ClpS is the adapter protein that delivers substrates to the ATP-dependent Clp protease. The site considered here is a helical surface where nonpolar side chains lie among acidic ones, and the binder is a 77-residue minibinder. All structures and binding effects described are computed, not measured.

Target sequence: MGAAGRESEGAVVSEKKKQTKRPSMYKVLLHNDDYTTMDFVVMVLETIFQKSVEEATLIMLNVHEQGRGVAGIYPRDVAETKVIMVSDLARKNEYPLRCSFEKT

Starting binder: QDSLLEKISIEFLIKFAKFVFEKARDKSDREKIERLERALAKLKAENRDKEPSASSLSRYFKNLVKFYKEIRKPENQ

Modelled complex:
Amino acid sequence: MGAAGRESEGAVVSEKKKQTKRPSMYKVLLHNDDYTTMDFVVMVLETIFQKSVEEATLIMLNVHEQGRGVAGIYPRDVAETKVIMVSDLARKNEYPLRCSFEKT
Amino acid sequence: QDSLLEKISIEFLIKFAKFVFEKARDKSDREKIERLERALAKLKAENRDKEPSASSLSRYFKNLVKFYKEIRKPENQ
Repeated sequence: MGAAGRESEGAVVSEKKKQTKRPSMYKVLLHNDDYTTMDFVVMVLETIFQKSVEEATLIMLNVHEQGRGVAGIYPRDVAETKVIMVSDLARKNEYPLRCSFEKT
Repeated sequence: QDSLLEKISIEFLIKFAKFVFEKARDKSDREKIERLERALAKLKAENRDKEPSASSLSRYFKNLVKFYKEIRKPENQ
């Protein structure tokens, strides 16, 4: 009589990537330009990013000296919202200030 | 971080001070402006011989930010 049944050939070895529960974090960046005033950058950092004047001025310094600076680190949805808020406020005030986000 | 205060350049301080003093020109105690101008002049003179220390630049920056906060208050505009 034949041998016992064969193992299933359809068995899939899956390398399931665990869905992480920790949200990915994103840096929100302000970029230097020749037209946006120091005062406006500080105000954006105070109001949209909730920085103290001291922290806001330090970040503004970094943007000026390094070409860009980190305004904050947030989960993706919040980071995206911050970029939109900065863009809207800059446009309303006729500044070309650019804001972006990237995964840390 | 360690970082932003250590990266303060005399060139940045000159630019920021000029901006702050222009904003304060008609609004503030002249003695405070004169003190900050003298301190900046000292830093500029030191820079001609050797770069001022990070602590000197940081201290001036903090004093300048304090003054900037004072002139930005709504009652002062």

The binder meets the site with its first and third helices and an N-terminal loop. Each variant is made from the current lead, initially the starting design, and compared with it.

Judged against that design, p.Arg72Leu confers greatly diminished predicted binding. Arg72, in the binder's third helix, forms a salt bridge with target Glu46. Leucine cannot pair with a carboxylate, which may explain why no reliable binding pose emerges.

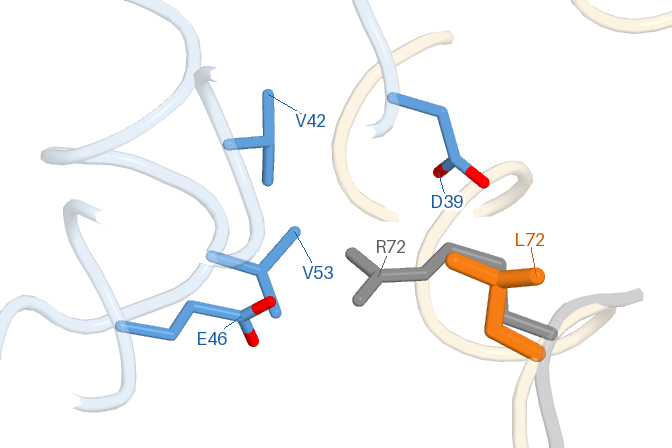
The p.Arg72Leu variant is laid onto the earlier pose near Asp39 and Glu46, with the old side chain gray, the new one orange and target residues blue. Throughout, dashed lines are the polar contacts of just the one model drawn; the text follows the consensus of the predictions, so the two can differ.

Probably, p.Phe61Val leaves the binder holding the target about as tightly. The third-helix ring rests on target Thr57 and Leu58, whereas valine only grazes Leu58. New backbone hydrogen bonds from binder Leu4, Lys7 and Ser9 to target Asn62, Gln66 and Glu65 may compensate. The lead is unchanged.

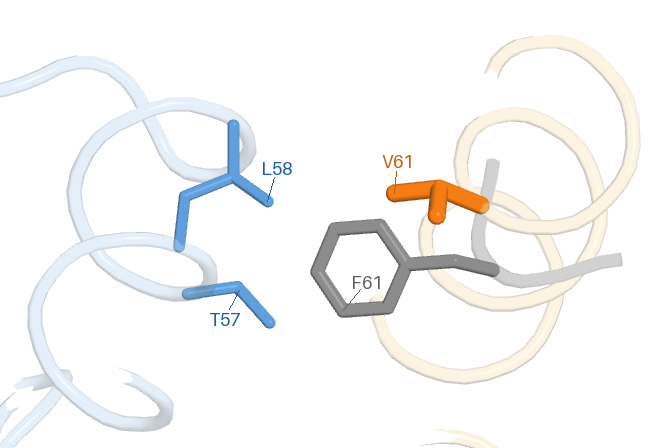
The p.Phe61Val mutation is shown beside target Thr57 and Leu58.

If p.Leu4Arg is engineered into the binder, the target is predicted to find it a looser partner. Loop residue Leu4 lies against target Leu58, a nonpolar neighbour that presumably suits a charged group poorly, and the variant's placement is uncertain.

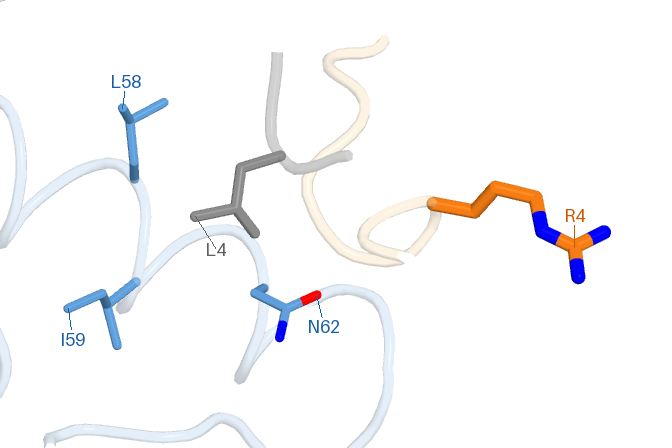
The p.Leu4Arg variant is laid onto the earlier pose near target Leu58, Ile59 and Asn62.

In the model, p.Leu5Phe/p.Phe12Trp/p.Lys69Ile renders the binder far less sticky, with no dependable pose. In the lead, Leu5 touches target Leu58, Phe12 covers target Leu61 and His64, and Lys69 lies on target Val53 while pairing with Glu54. Added bulk or the missing charge could be responsible.

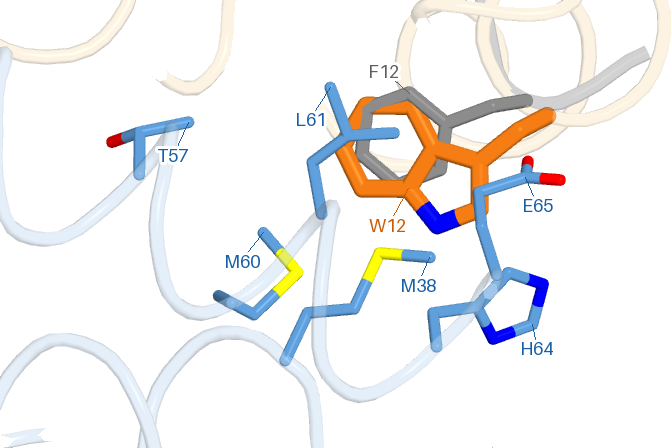
The p.Phe12Trp mutation is laid onto the earlier pose near target Leu61 and His64.

Relative to the current lead, p.Lys15His/p.Val65Tyr/p.Tyr68Lys confers much weaker predicted binding and no credible pose. Binder Lys15 only brushes target His64, but Val65 sits against target Glu54 and Tyr68 hydrogen-bonds to target Asp39. Disturbing the third helix is a plausible cause, although no mutation is isolated.

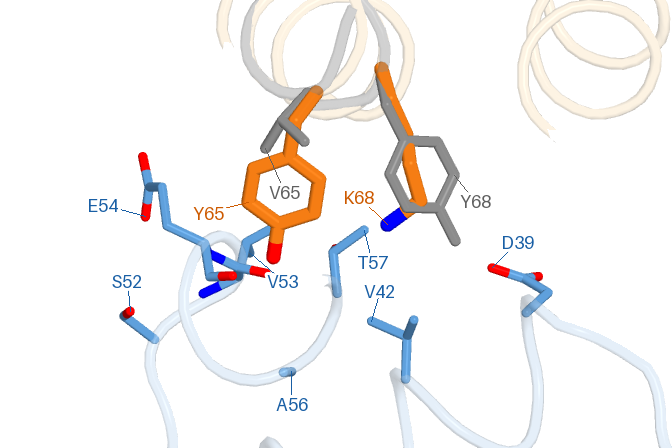
The p.Tyr68Lys and p.Val65Tyr mutations are laid onto the earlier pose near target Asp39, Val53 and Glu54.

The p.Arg72Lys mutation is expected to leave the binder attached far less tightly, again without a trustworthy pose. Since lysine keeps the positive charge, the bridge to target Glu46 seems to need arginine's longer reach or its broad, hydrogen-bonding guanidinium group.

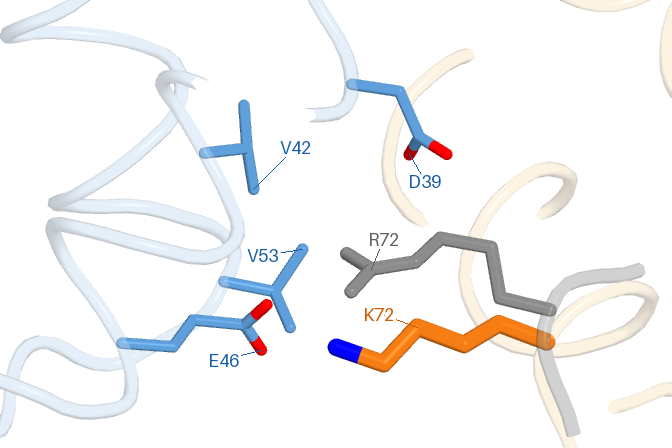
The p.Arg72Lys variant is laid onto the earlier pose near target Asp39 and Glu46.

With p.Lys15Asn, the target is predicted to find the binder a looser partner. This first-helix position trades a glancing contact with target His64 for one with Met38. Such marginal contacts do not explain the loss, though asparagine is generally unfavorable in helices.

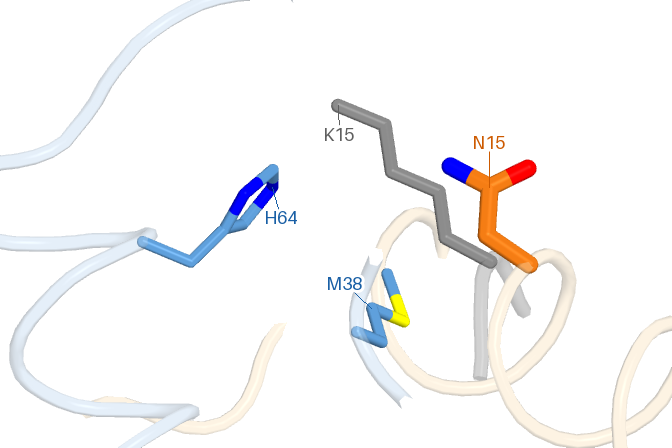
The p.Lys15Asn mutation is shown beside target Met38 and His64.

As modelled, p.Lys15Gln renders the binder scarcely more or less sticky. Glutamine skims target His64 as lysine does, suggesting that the charge contributes little here. The starting design remains the lead.

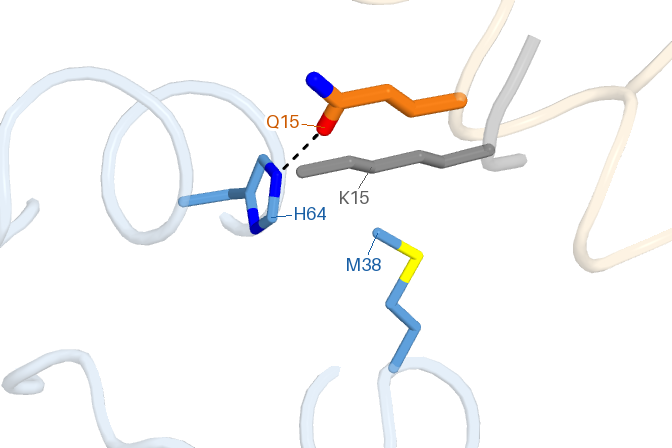
The p.Lys15Gln mutation is shown beside target Met38 and His64.

Judged against the current lead, p.Phe19Met confers improved predicted binding. Both first-helix side chains lie against target Asp39, so the contacts alone do not explain the gain; flexible methionine may fit there more easily than a rigid ring. This variant becomes the lead.

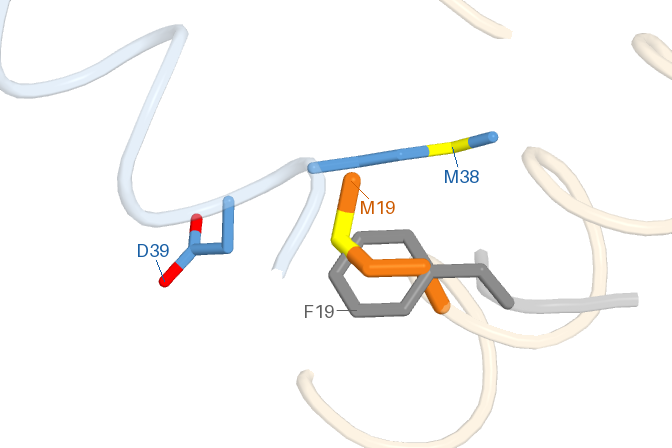
The p.Phe19Met mutation is shown beside target Met38 and Asp39.

Probably, p.Phe12Lys/p.Lys23Leu/p.Asn63Ala leaves the binder gripping the target more tightly. In the lead, Phe12 contacts target Met38, Met60, Leu61 and His64. Lysine keeps Leu61, lies along Glu65 and hydrogen-bonds to Asn62, apparently suiting this border between nonpolar and polar surface. Binder position 23 gives up its salt bridge to target Asp39, which leucine hardly reaches, while binder Arg72 gains one. Binder position 63 makes no lasting contact before or after. Credit cannot be divided, and all three mutations are carried forward.

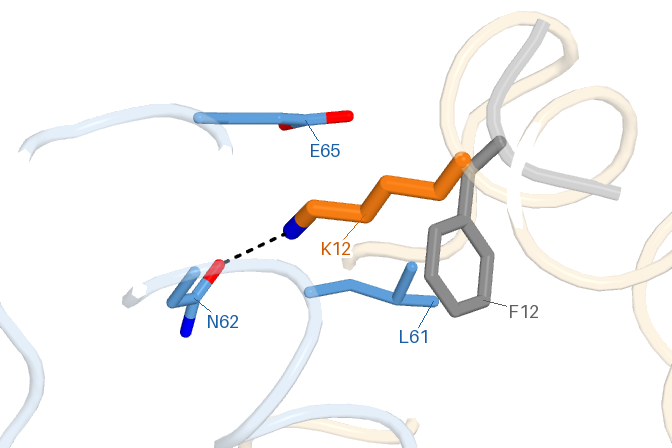
The p.Phe12Lys mutation is shown near target Leu61, Asn62 and Glu65, with the old binder laid onto the new pose.

If p.Leu5Arg/p.Phe61Val/p.Val65Tyr is introduced, the target is expected to find a much looser partner, for which no convincing pose appears. Binder Leu5 has no persistent contact in the lead, but Phe61 covers target Glu54, Thr57 and Leu58, and Val65 meets Val53 and Glu54. Valine at 61 was tolerated earlier, so crowding by Tyr65 is a suspect, though an unproven one.

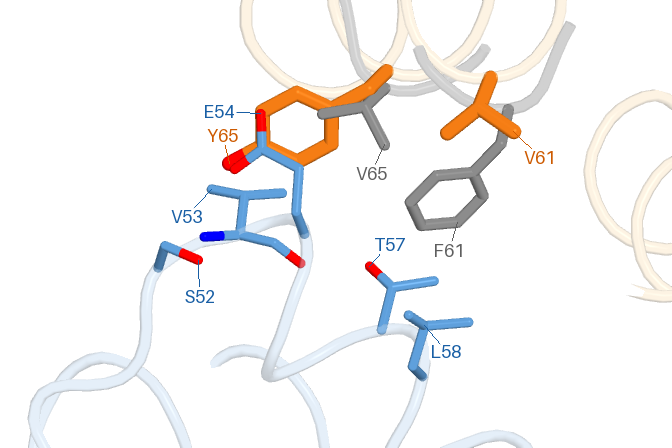
The p.Val65Tyr and p.Phe61Val mutations are laid onto the earlier pose near target Val53, Glu54, Thr57 and Leu58.

In the model, p.Lys15Thr renders the binder far stickier. Binder Lys15 now lies along target His64 and Glu65, whereas threonine nestles against Met38, Leu61 and His64. Its compact, branched side chain offers a methyl group that asparagine and glutamine lack, which may suit this largely nonpolar patch, although those were tried in an earlier lead. The mutation is kept.

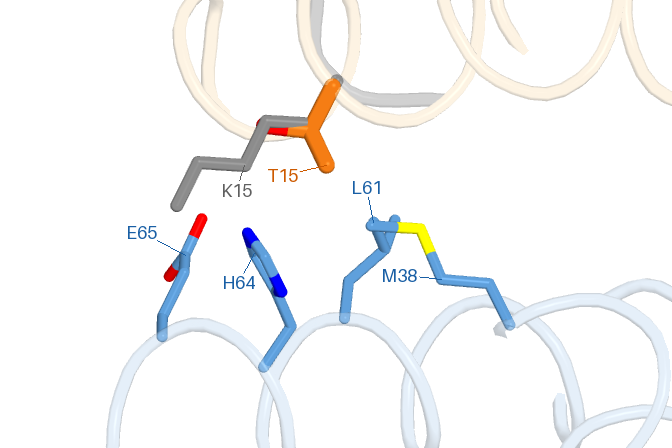
The p.Lys15Thr mutation is shown among target Met38, Leu61, His64 and Glu65.

Compared with the new lead, p.Phe61Leu confers sharply diminished predicted binding. Leucine maintains none of the ring's contacts with target Glu54, Thr57 and Leu58, and binder Lys12 loses a salt bridge to target Glu65. Unlike the earlier valine variant, this one gains no backbone hydrogen bonds, perhaps leaving the lost packing uncompensated.

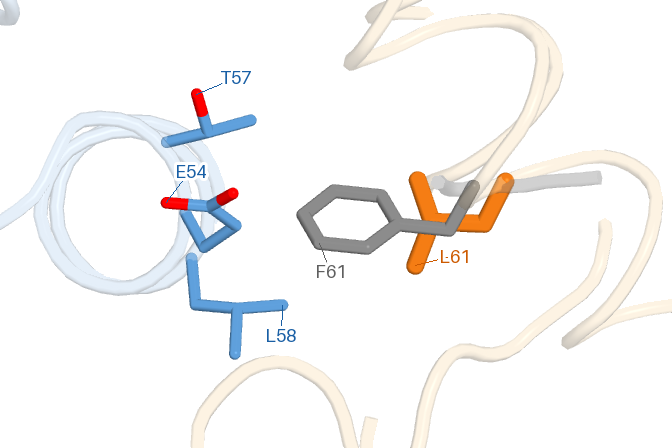
The p.Phe61Leu mutation is shown beside target Glu54, Thr57 and Leu58.

The p.Phe16Val mutation is predicted to leave the binder bound far less tightly. Valine still touches target Thr57 and Leu61, but binder Lys12 loses its hydrogen bond to target Asn62, and binder Thr15 parts from target His64. The larger ring probably helps seat the first helix.

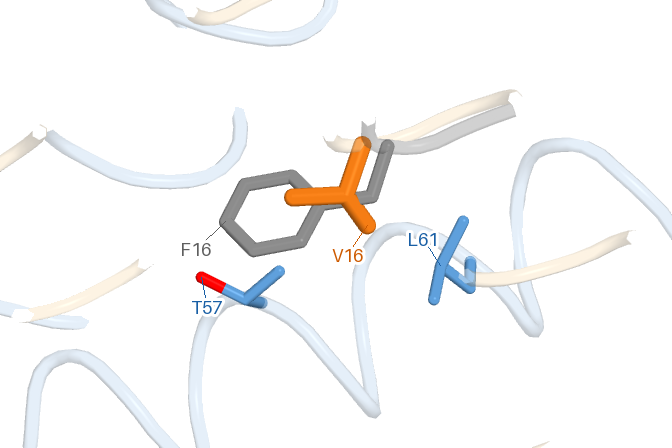
The p.Phe16Val mutation is shown beside target Thr57 and Leu61.

Given p.Glu6Lys/p.Met19Gln/p.Leu23Pro, the binder is expected to be a much looser partner. Loop position 6 loses its hydrogen bond to target Asn62, position 19 keeps target Met38 but releases Asp39, and position 23 also leaves Asp39. The pose shifts: binder Ile8 meets target Leu58, while Thr15 loses target His64 and Arg72 its bridge to target Asp39. Proline may distort the first helix, but its effect is not isolated.

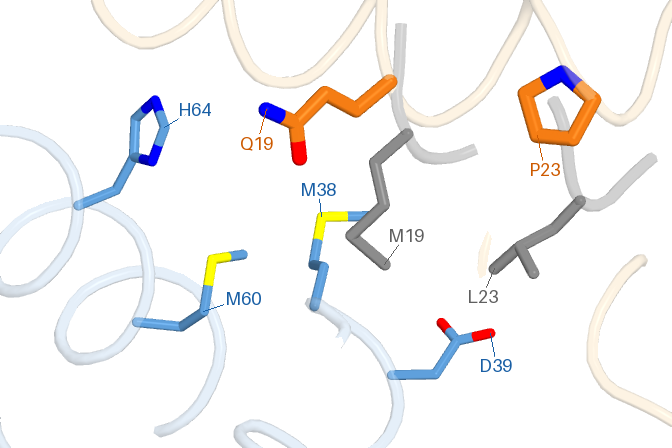
The p.Met19Gln and p.Leu23Pro mutations are shown near target Met38 and Asp39.

As modelled, p.Ser58Lys makes the binder about as sticky as before. Neither side chain at this third-helix position holds a contact with the target, and a new touch between binder Leu4 and target Glu55 brings no evident benefit. The lead stands.

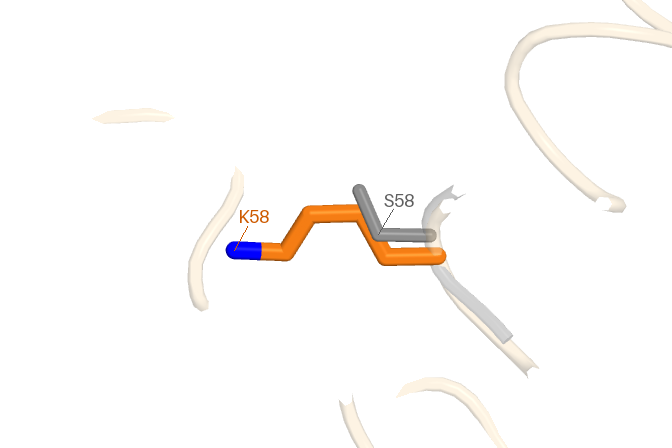
The p.Ser58Lys mutation is shown with no target residue close enough to draw.

Judged against the current lead, p.Lys66Ala confers essentially no change in predicted binding. Neither lysine nor alanine at this third-helix position steadily engages the target, which likely explains the indifference. The mutation is not kept.

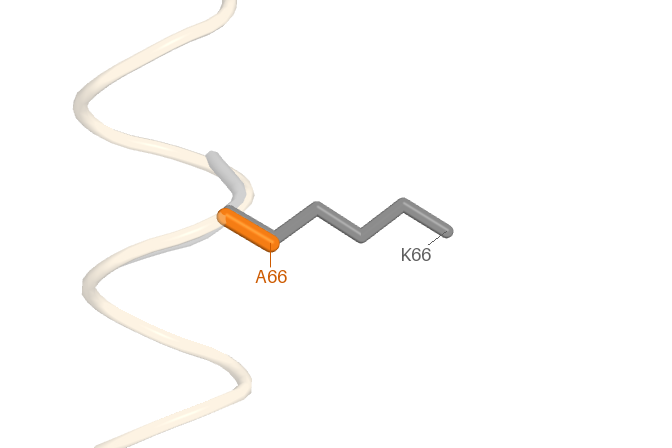
The p.Lys66Ala mutation is shown with no target residue close enough to draw.

The best design overall is p.Phe12Lys/p.Lys15Thr/p.Phe19Met/p.Lys23Leu/p.Asn63Ala. It is predicted to bind far better than the starting design, through a confidently modelled interface.

Final binder: QDSLLEKISIEKLITFAKMVFELARDKSDREKIERLERALAKLKAENRDKEPSASSLSRYFKALVKFYKEIRKPENQ

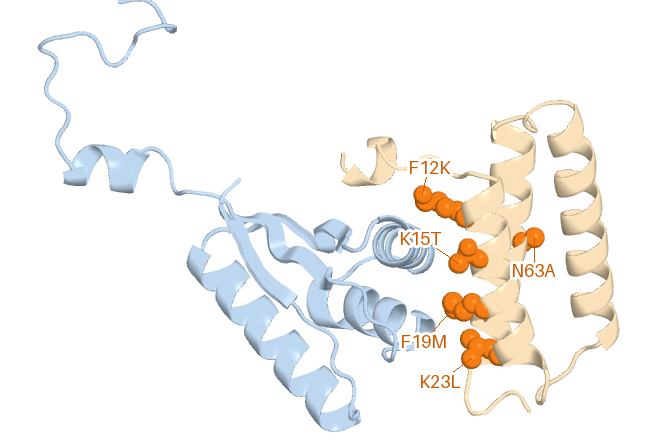
The final complex shows the target in pale blue, the binder in pale orange and the side chains that differ from the start as orange spheres.

The predictions favor a nonpolar centre flanked by well-placed polar contacts. In the centre, binder Phe16 and Phe61 cover target Thr57, Leu58 and Leu61, compact Thr15 fits against target Met38, Leu61 and His64, and flexible Met19 lies on target Met38 and Asp39. On one flank, binder Arg72 bridges target Asp39 and Glu46, Tyr68 hydrogen-bonds to Asp39, and Lys69 pairs with Glu54 beside the small Val65. On the other, binder Lys12 engages target Asn62 and Glu65, and Glu6 also bonds to Asn62. Of these, positions 6, 12, 65, 68 and 69 were changed only in combinations, so their preferences are less certain.

The predictions disfavor replacing binder Arg72, even with lysine, shrinking Phe16, and placing leucine at 61, asparagine at 15 or arginine at 4. Tyrosine at 65 and proline at 23 are suspect, while binder positions 58 and 66, which make no steady contact with the target, appear to offer little to gain.